Q: The target is a DUF982 domain-containing protein from an unclassified Rhizobium: MINWSNSVEIVFNPAREIRVISNLHDAAQCLLHRWPSKTGKAYSKARTACLNALEGHIPAYYAREAFIAAATEANILRSA

The starting antibody Fv, numbered sequentially along each chain, is: VH: EVQLVQSGAEVKKPGASVKVSCKASGYTFTSYNMYWVRQAPGQGLEWIGEISPSSVDGNFNEKFKSRATLTVDTSTSTAYLELSSLRSEDTAVYYCAREDGPAYWGQGTLVTVSS VL: DIQMTQSPSSLSASVGDRVTITCKASQNIIFFLAWFQQKPGKAPKGLIYSASNLQSGVPSRFSGSGSGTDFTLTISSLQPEDFATYYCQQDLREPYTFGQGTKVEIK

Folding the sequences together gives this model.
Amino acid sequence: MINWSNSVEIVFNPAREIRVISNLHDAAQCLLHRWPSKTGKAYSKARTACLNALEGHIPAYYAREAFIAAATEANILRSA
Amino acid sequence: EVQLVQSGAEVKKPGASVKVSCKASGYTFTSYNMYWVRQAPGQGLEWIGEISPSSVDGNFNEKFKSRATLTVDTSTSTAYLELSSLRSEDTAVYYCAREDGPAYWGQGTLVTVSS
Amino acid sequence: DIQMTQSPSSLSASVGDRVTITCKASQNIIFFLAWFQQKPGKAPKGLIYSASNLQSGVPSRFSGSGSGTDFTLTISSLQPEDFATYYCQQDLREPYTFGQGTKVEIK
């Protein structure tokens, strides 16, 4: 499990469920199986980045930045 | 407790349509995606597609894309699968399932397509 | 589509036996692999997600391992309630395809 030094908090509306994402595995799981809209440009980049980072092809912090952009696009970013 | 309760068995003729319902309870309906799977008698499982109740976006197995429609009614926490242009090979038990953890499945709806 | 191939298709075992079922993906799926149990006339029940994580309420005699393309479900000491058909499913790329199933029968 690859951990980010700083977690990302996302919120699922309307329940306002807060989820703390602190590693690539949890980020990828959210993108693949919990994301509210799987059609956005930032979403596609984040999915690719997180999966590439899981395979060791790119640095984890790059995937974290892409994840933040996707959460912003989906309007679910709480803090980063 | 999480429950997914599906509508009752259906018998259809070839060329007809069927609409199966899946009523969710025990969790926040719009926080989880719902997917649909079918199982022909004595056969394995086949993923049909999924829908996000919050955005109403759906994704489909290409095999079903032209004939399947997935919808939700958030006021009743109910997901629907509609399959049109039915053929005998569409005879199966149709399941709804909550996509992410833990996975919960409905009890299944038998759809029989026969002339 | 990613093909999922299970081995064996069926097996006979006694209560207390160690049972191993394998699942092979046609492409690298990293660890996006789930295992399900299905008893006759019932909906599938989730056992394992992300290759090795037990679903809540699943007995500890079930375990999953593997990554990439080769995955294993193990039942360390088979119990009477474990006679069922087991399916793997990849959940990396749509369509989320299932293996053909492995039927575990009492000897």

A: All structures and outcomes here are computed predictions, with no binding measurements behind them.

Q: The first design pairs heavy S52Q with light L92Y. Is it worth making?

A: Probably not; binding is predicted to fall sharply. Heavy S52 hydrogen-bonds to the backbone of target P36, and light L92 rests against target L51. Either fit might be disturbed, but the new side chains cannot be placed reliably. The starting design remains the baseline.

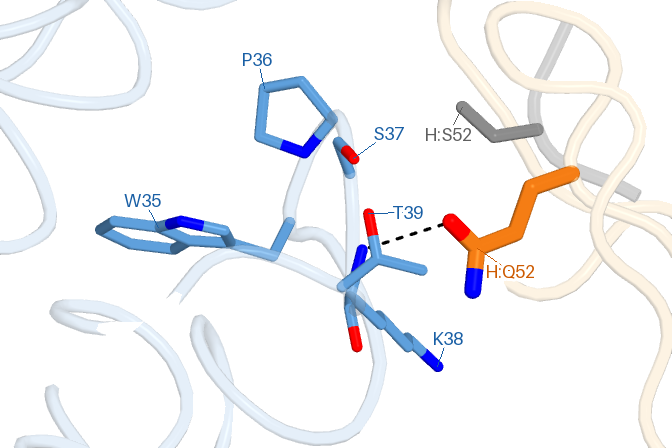
Heavy S52Q beside target W35 through T39, with the old side chain gray, the new one orange and target residues blue. In every panel, a dashed line is a polar contact in that particular model; the text goes by what most predictions agree on, which may be fewer bonds.

Q: True or false: heavy S54T with light D91P weakens binding.

A: True, it is predicted to weaken. Heavy S54 only grazes target P36, whereas light D91 lies against target H33 and hydrogen-bonds to it through its own backbone. Proline might distort that backbone, though the mutant's pose is uncertain.

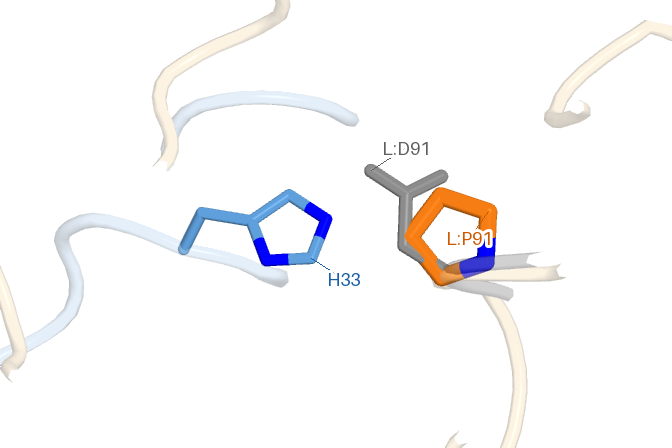
Light D91P beside target H33.

Q: After heavy D100N and light I30M, does binding go down?

A: Yes, predicted binding goes far down. In the baseline, heavy D100 contacts target H33 and R34, and light I30 contacts target E55. Losing a negative charge beside arginine could hurt, but no dependable structure emerges to show it.

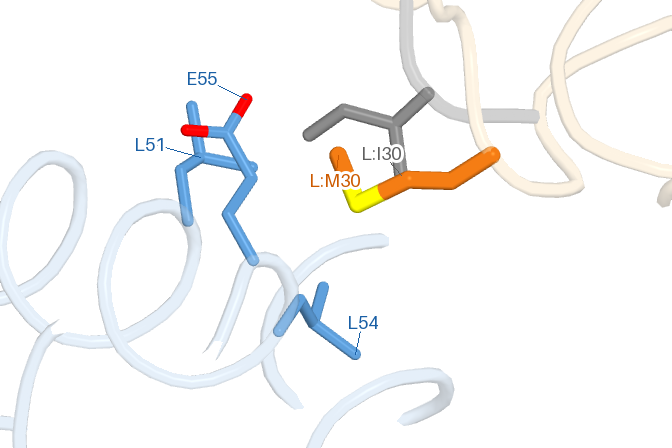
Light I30M near target L51, L54 and E55.

Q: Is heavy Y32F with light I30K expected to enhance or reduce affinity?

A: It is expected to reduce it greatly. Heavy Y32, which leans on target R34, loses its hydroxyl. Lysine at light 30 could in principle pair with target E55, but it replaces a branched hydrophobic contact, and where it settles is unclear.

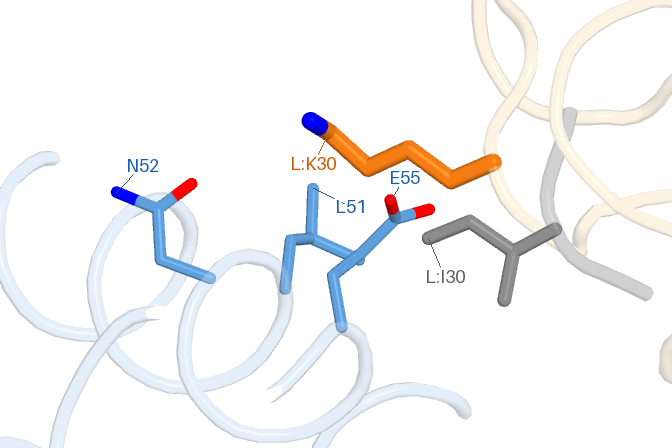
Light I30K near target L51, N52 and E55.

Q: Is heavy D100H with light F31W worth trying?

A: Probably not; a large loss of binding is predicted. The acid beside target H33 and R34 disappears, and a bulkier ring replaces light F31 against target H25 and L54. With the new contacts unresolved, lost charge and crowding are both only possibilities.

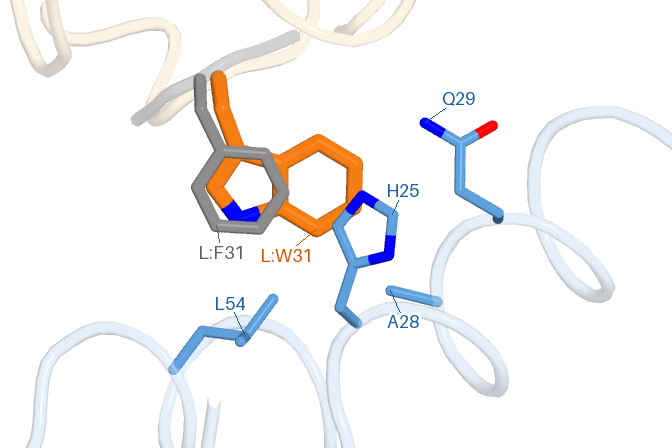
Light F31W, overlaid on the baseline pose, with target H25, A28, Q29 and L54.

Q: True or false: heavy N33S with heavy D57Y makes a weaker binder.

A: True, a much weaker one in the prediction. Heavy N33 brushes target H33, R34, W35 and K38, while heavy D57 hydrogen-bonds to target S37. Tyrosine may suit that polar spot poorly, although its placement is doubtful.

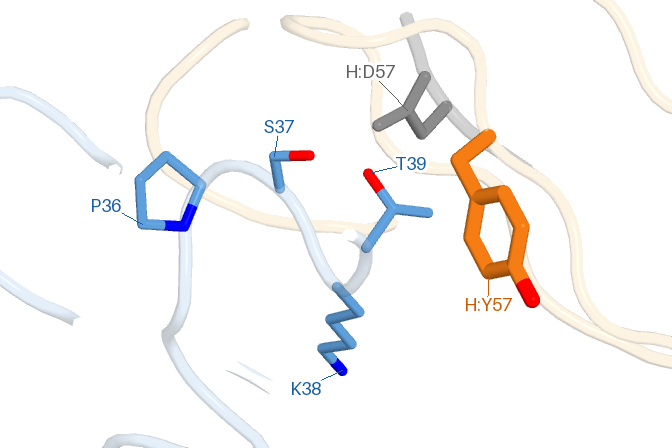
Heavy D57Y beside target P36 through T39.

Q: Does binding drop after heavy E50D and light I30K?

A: Yes, it is predicted to drop. Heavy E50 forms a salt bridge with target K38, and aspartate, one carbon shorter, may not reach. Light I30 also changes beside target E55, and the complex is too uncertain to assign blame.

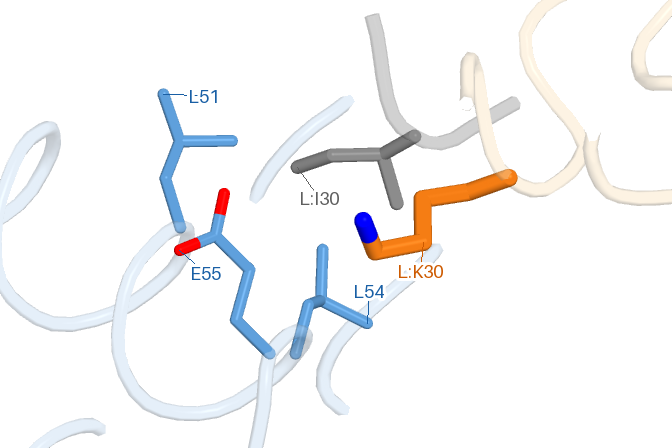
Light I30K near target L51, L54 and E55.

Q: Should heavy D100S with light I30L raise or lower affinity?

A: It is expected to lower it substantially, with no clear binding pose. Serine offers target H33 and R34 less surface and no charge, while leucine shifts the branching beside target E55. Heavy D100 may matter, since each replacement fares badly, but each comes with another mutation.

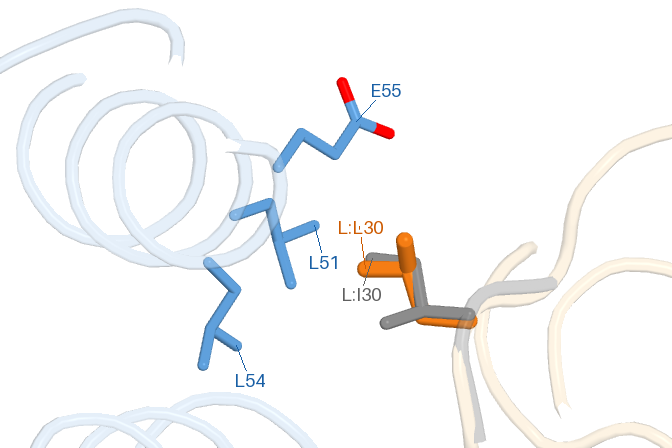
Light I30L near target L51, L54 and E55.

Q: Would heavy S31T with light F32N pay off?

A: Probably not; predicted binding falls steeply. Heavy S31 bonds to target R34 through its backbone, which threonine could preserve. Light F32 covers a largely hydrophobic patch of target A28, Q29, L32, L51 and L54. Small, polar asparagine probably cannot fill it, though the resulting geometry is unreliable.

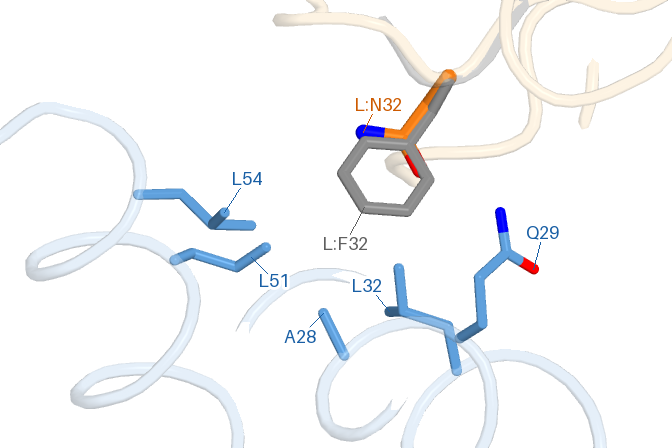
Light F32N, overlaid on the baseline pose, with target A28, Q29, L32, L51 and L54.

Q: True or false: heavy Y32W with heavy N33W weakens binding.

A: False; it is predicted to strengthen, and this becomes the baseline. Heavy W32 keeps tyrosine's contact with target R34. Where asparagine only skims the surface, heavy W33 hydrogen-bonds to the backbone of target W35 and presses against target S37 and K38. Tryptophan's broad ring and NH donor plausibly explain the gain, though neither mutation is tested alone.

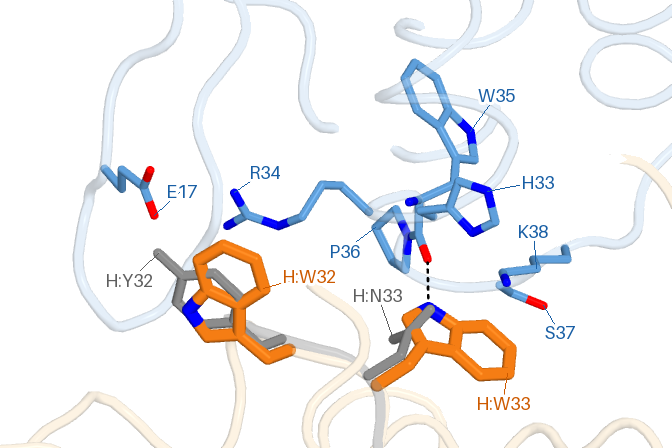
Heavy N33W and Y32W with target E17 and H33 through K38.

Q: From there, does binding go down with heavy W33F and heavy E50P?

A: Yes, computed binding goes down a long way, leaving no trustworthy pose. Phenylalanine lacks the NH that bonds to the backbone of target W35, and proline cannot form a salt bridge with target K38. Either loss could be responsible.

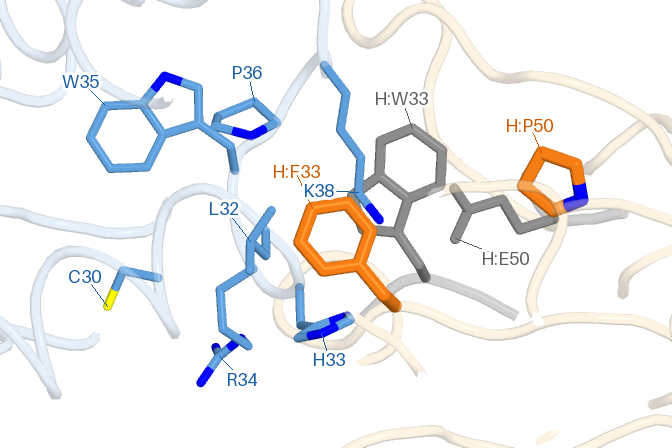
Heavy W33F and E50P, overlaid on the baseline pose, with target residues including W35 and K38.

Q: Is heavy W33M with heavy D57N likely to enhance or reduce affinity?

A: A large reduction is expected. Methionine has neither the ring nor the donor that heavy W33 presents to target W35, S37 and K38. Heavy D57 bonds to target S37 and the K38 backbone; whether neutral asparagine does likewise is unresolved.

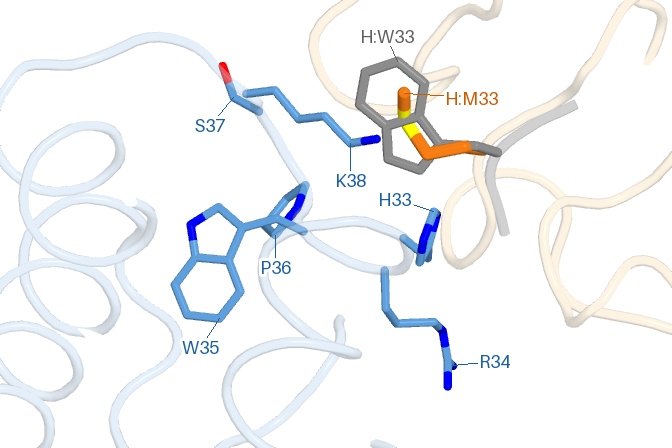
Heavy W33M beside target H33 through K38.

Q: Is heavy S31A with heavy E50L worthwhile?

A: Probably not; binding is predicted to fall. Heavy A31 retains the backbone hydrogen bond to target R34, but leucine at heavy 50 hardly reaches target K38. The missing salt bridge is the likelier cause.

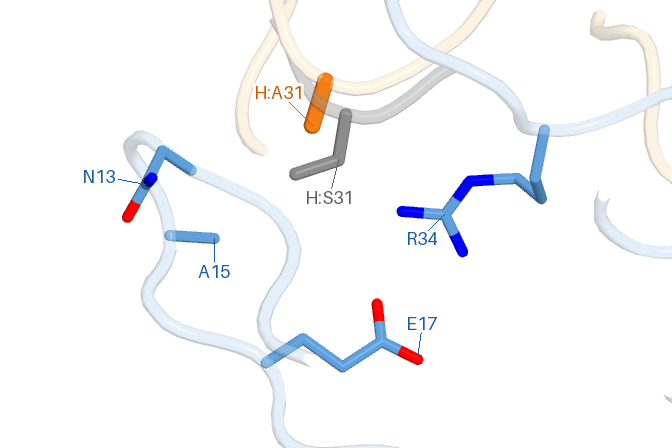
Heavy S31A near target N13, A15, E17 and R34.

Q: True or false: heavy T28S with light N53F gives a weaker binder.

A: False; the modelled binder is stronger, and both mutations join the baseline. Light N53 has no steady target contact, whereas F53 lies against target M1 and H25, probably helping by burying more surface. Heavy S28 loosens threonine's contact with target A15. Elsewhere, light D91 gains a hydrogen bond to target H33, and heavy W33 loses its packing against target S37.

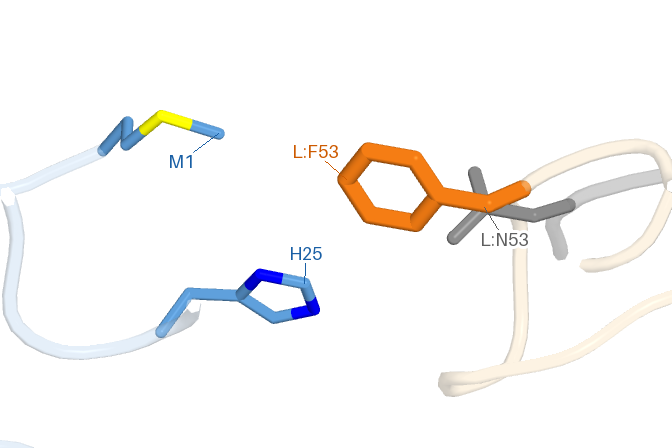
Light N53F beside target M1 and H25.

Q: After heavy E99D and light D91S, does binding decline?

A: Yes, a decline is predicted. Heavy D99 still touches and hydrogen-bonds to target H33 but loses the salt bridge to target K38, presumably for lack of reach. Light S91 keeps only the backbone bond to target H33, giving up aspartate's packing and side-chain bond.

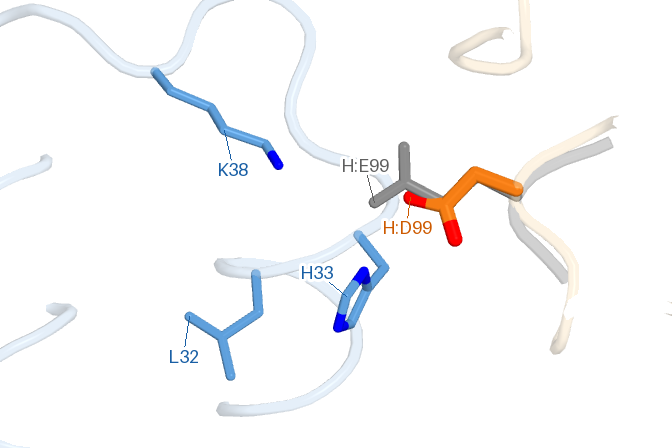
Heavy E99D with target L32, H33 and K38.

Q: Is heavy S52W with heavy D57E expected to enhance or reduce affinity?

A: It is expected to enhance it, making this the new baseline. Heavy W52 trades serine's bond to the target P36 backbone for packing against target W35 and P36, ring surfaces that suit an aromatic partner. The longer heavy E57 keeps the bond to target S37, lies against it and bonds to the target K38 backbone.

Target K38 also gains a salt bridge from light E94 and a hydrogen bond from light Y96. Together these apparently outweigh further lost bonds, from heavy S55 to target P36 and from the light D91 side chain to target H33.

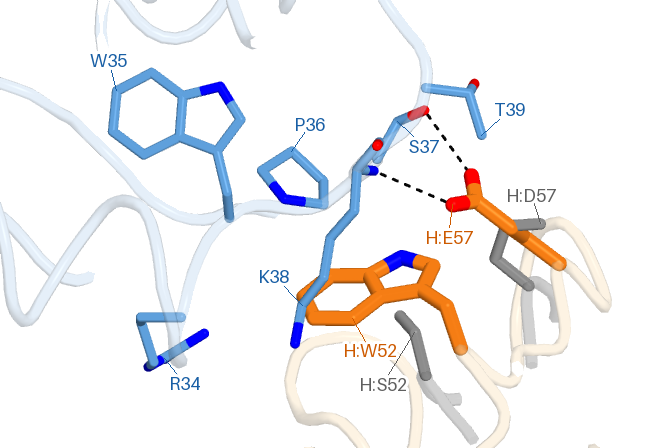
Heavy D57E and S52W beside target R34 through T39.

Q: Is heavy S31G with light I30L worth adding?

A: Not for binding; little change is expected, and the baseline stays. Heavy G31 preserves the backbone bond to target R34, which needs no side chain. Light L30 stays against target E55 while exchanging target L51 for L54, and heavy S28 picks up target P14.

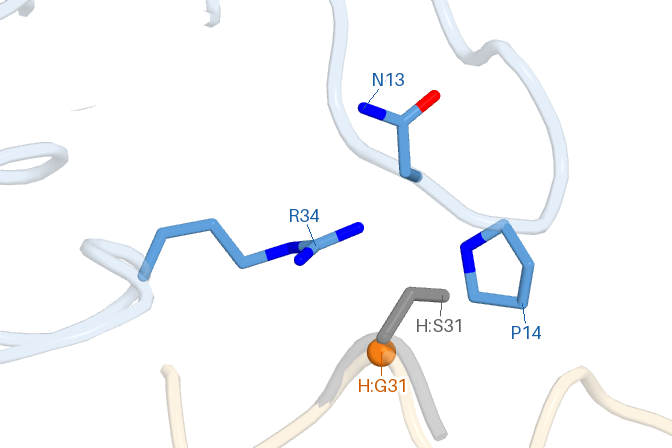
Heavy S31G near target N13, P14 and R34.

Q: True or false: heavy W33F with light I30M weakens binding.

A: True, and the predicted loss is large. Phenylalanine cannot donate heavy W33's hydrogen bond to the target W35 backbone, and flexible methionine may fit target L51 and E55 less well than isoleucine. Without a settled pose, both explanations are tentative.

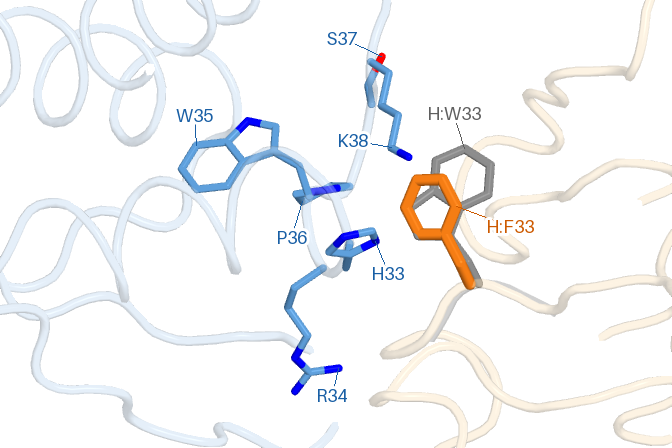
Heavy W33F beside target H33 through K38.

Q: Which design is best overall?

A: The one carrying heavy T28S, Y32W, N33W, S52W and D57E with light N53F. It has a confidently modelled interface and is predicted to bind far better than the start: VH: EVQLVQSGAEVKKPGASVKVSCKASGYSFTSWWMYWVRQAPGQGLEWIGEIWPSSVEGNFNEKFKSRATLTVDTSTSTAYLELSSLRSEDTAVYYCAREDGPAYWGQGTLVTVSS VL: DIQMTQSPSSLSASVGDRVTITCKASQNIIFFLAWFQQKPGKAPKGLIYSASFLQSGVPSRFSGSGSGTDFTLTISSLQPEDFATYYCQQDLREPYTFGQGTKVEIK

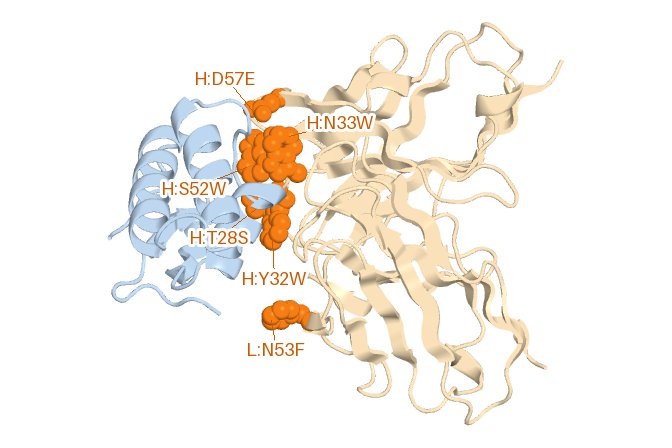
The final complex, with the target pale blue, the binder pale orange and side chains that differ from the start as orange spheres.

Q: What does this target want from a binder?

A: The predictions favor tryptophans at heavy 32, 33 and 52 along target R34 through K38, with heavy W33 donating a hydrogen bond to the target backbone. They favor long acids around target K38: heavy E50, heavy E99 and light E94 for its charge, and heavy E57 for its backbone and neighboring S37. Heavy E99 and D100 and light D91 and Y96 surround target H33, while phenylalanines at light 31, 32 and 53 cover the target's helical face.

Heavy 31 appears tolerant of small residues because its backbone makes the bond. Paired mutations leave individual effects uncertain, but the predictions argue against shortening or neutralizing the acids around target K38, replacing heavy W33 or D100, disturbing light D91, or putting a small polar residue at light 32.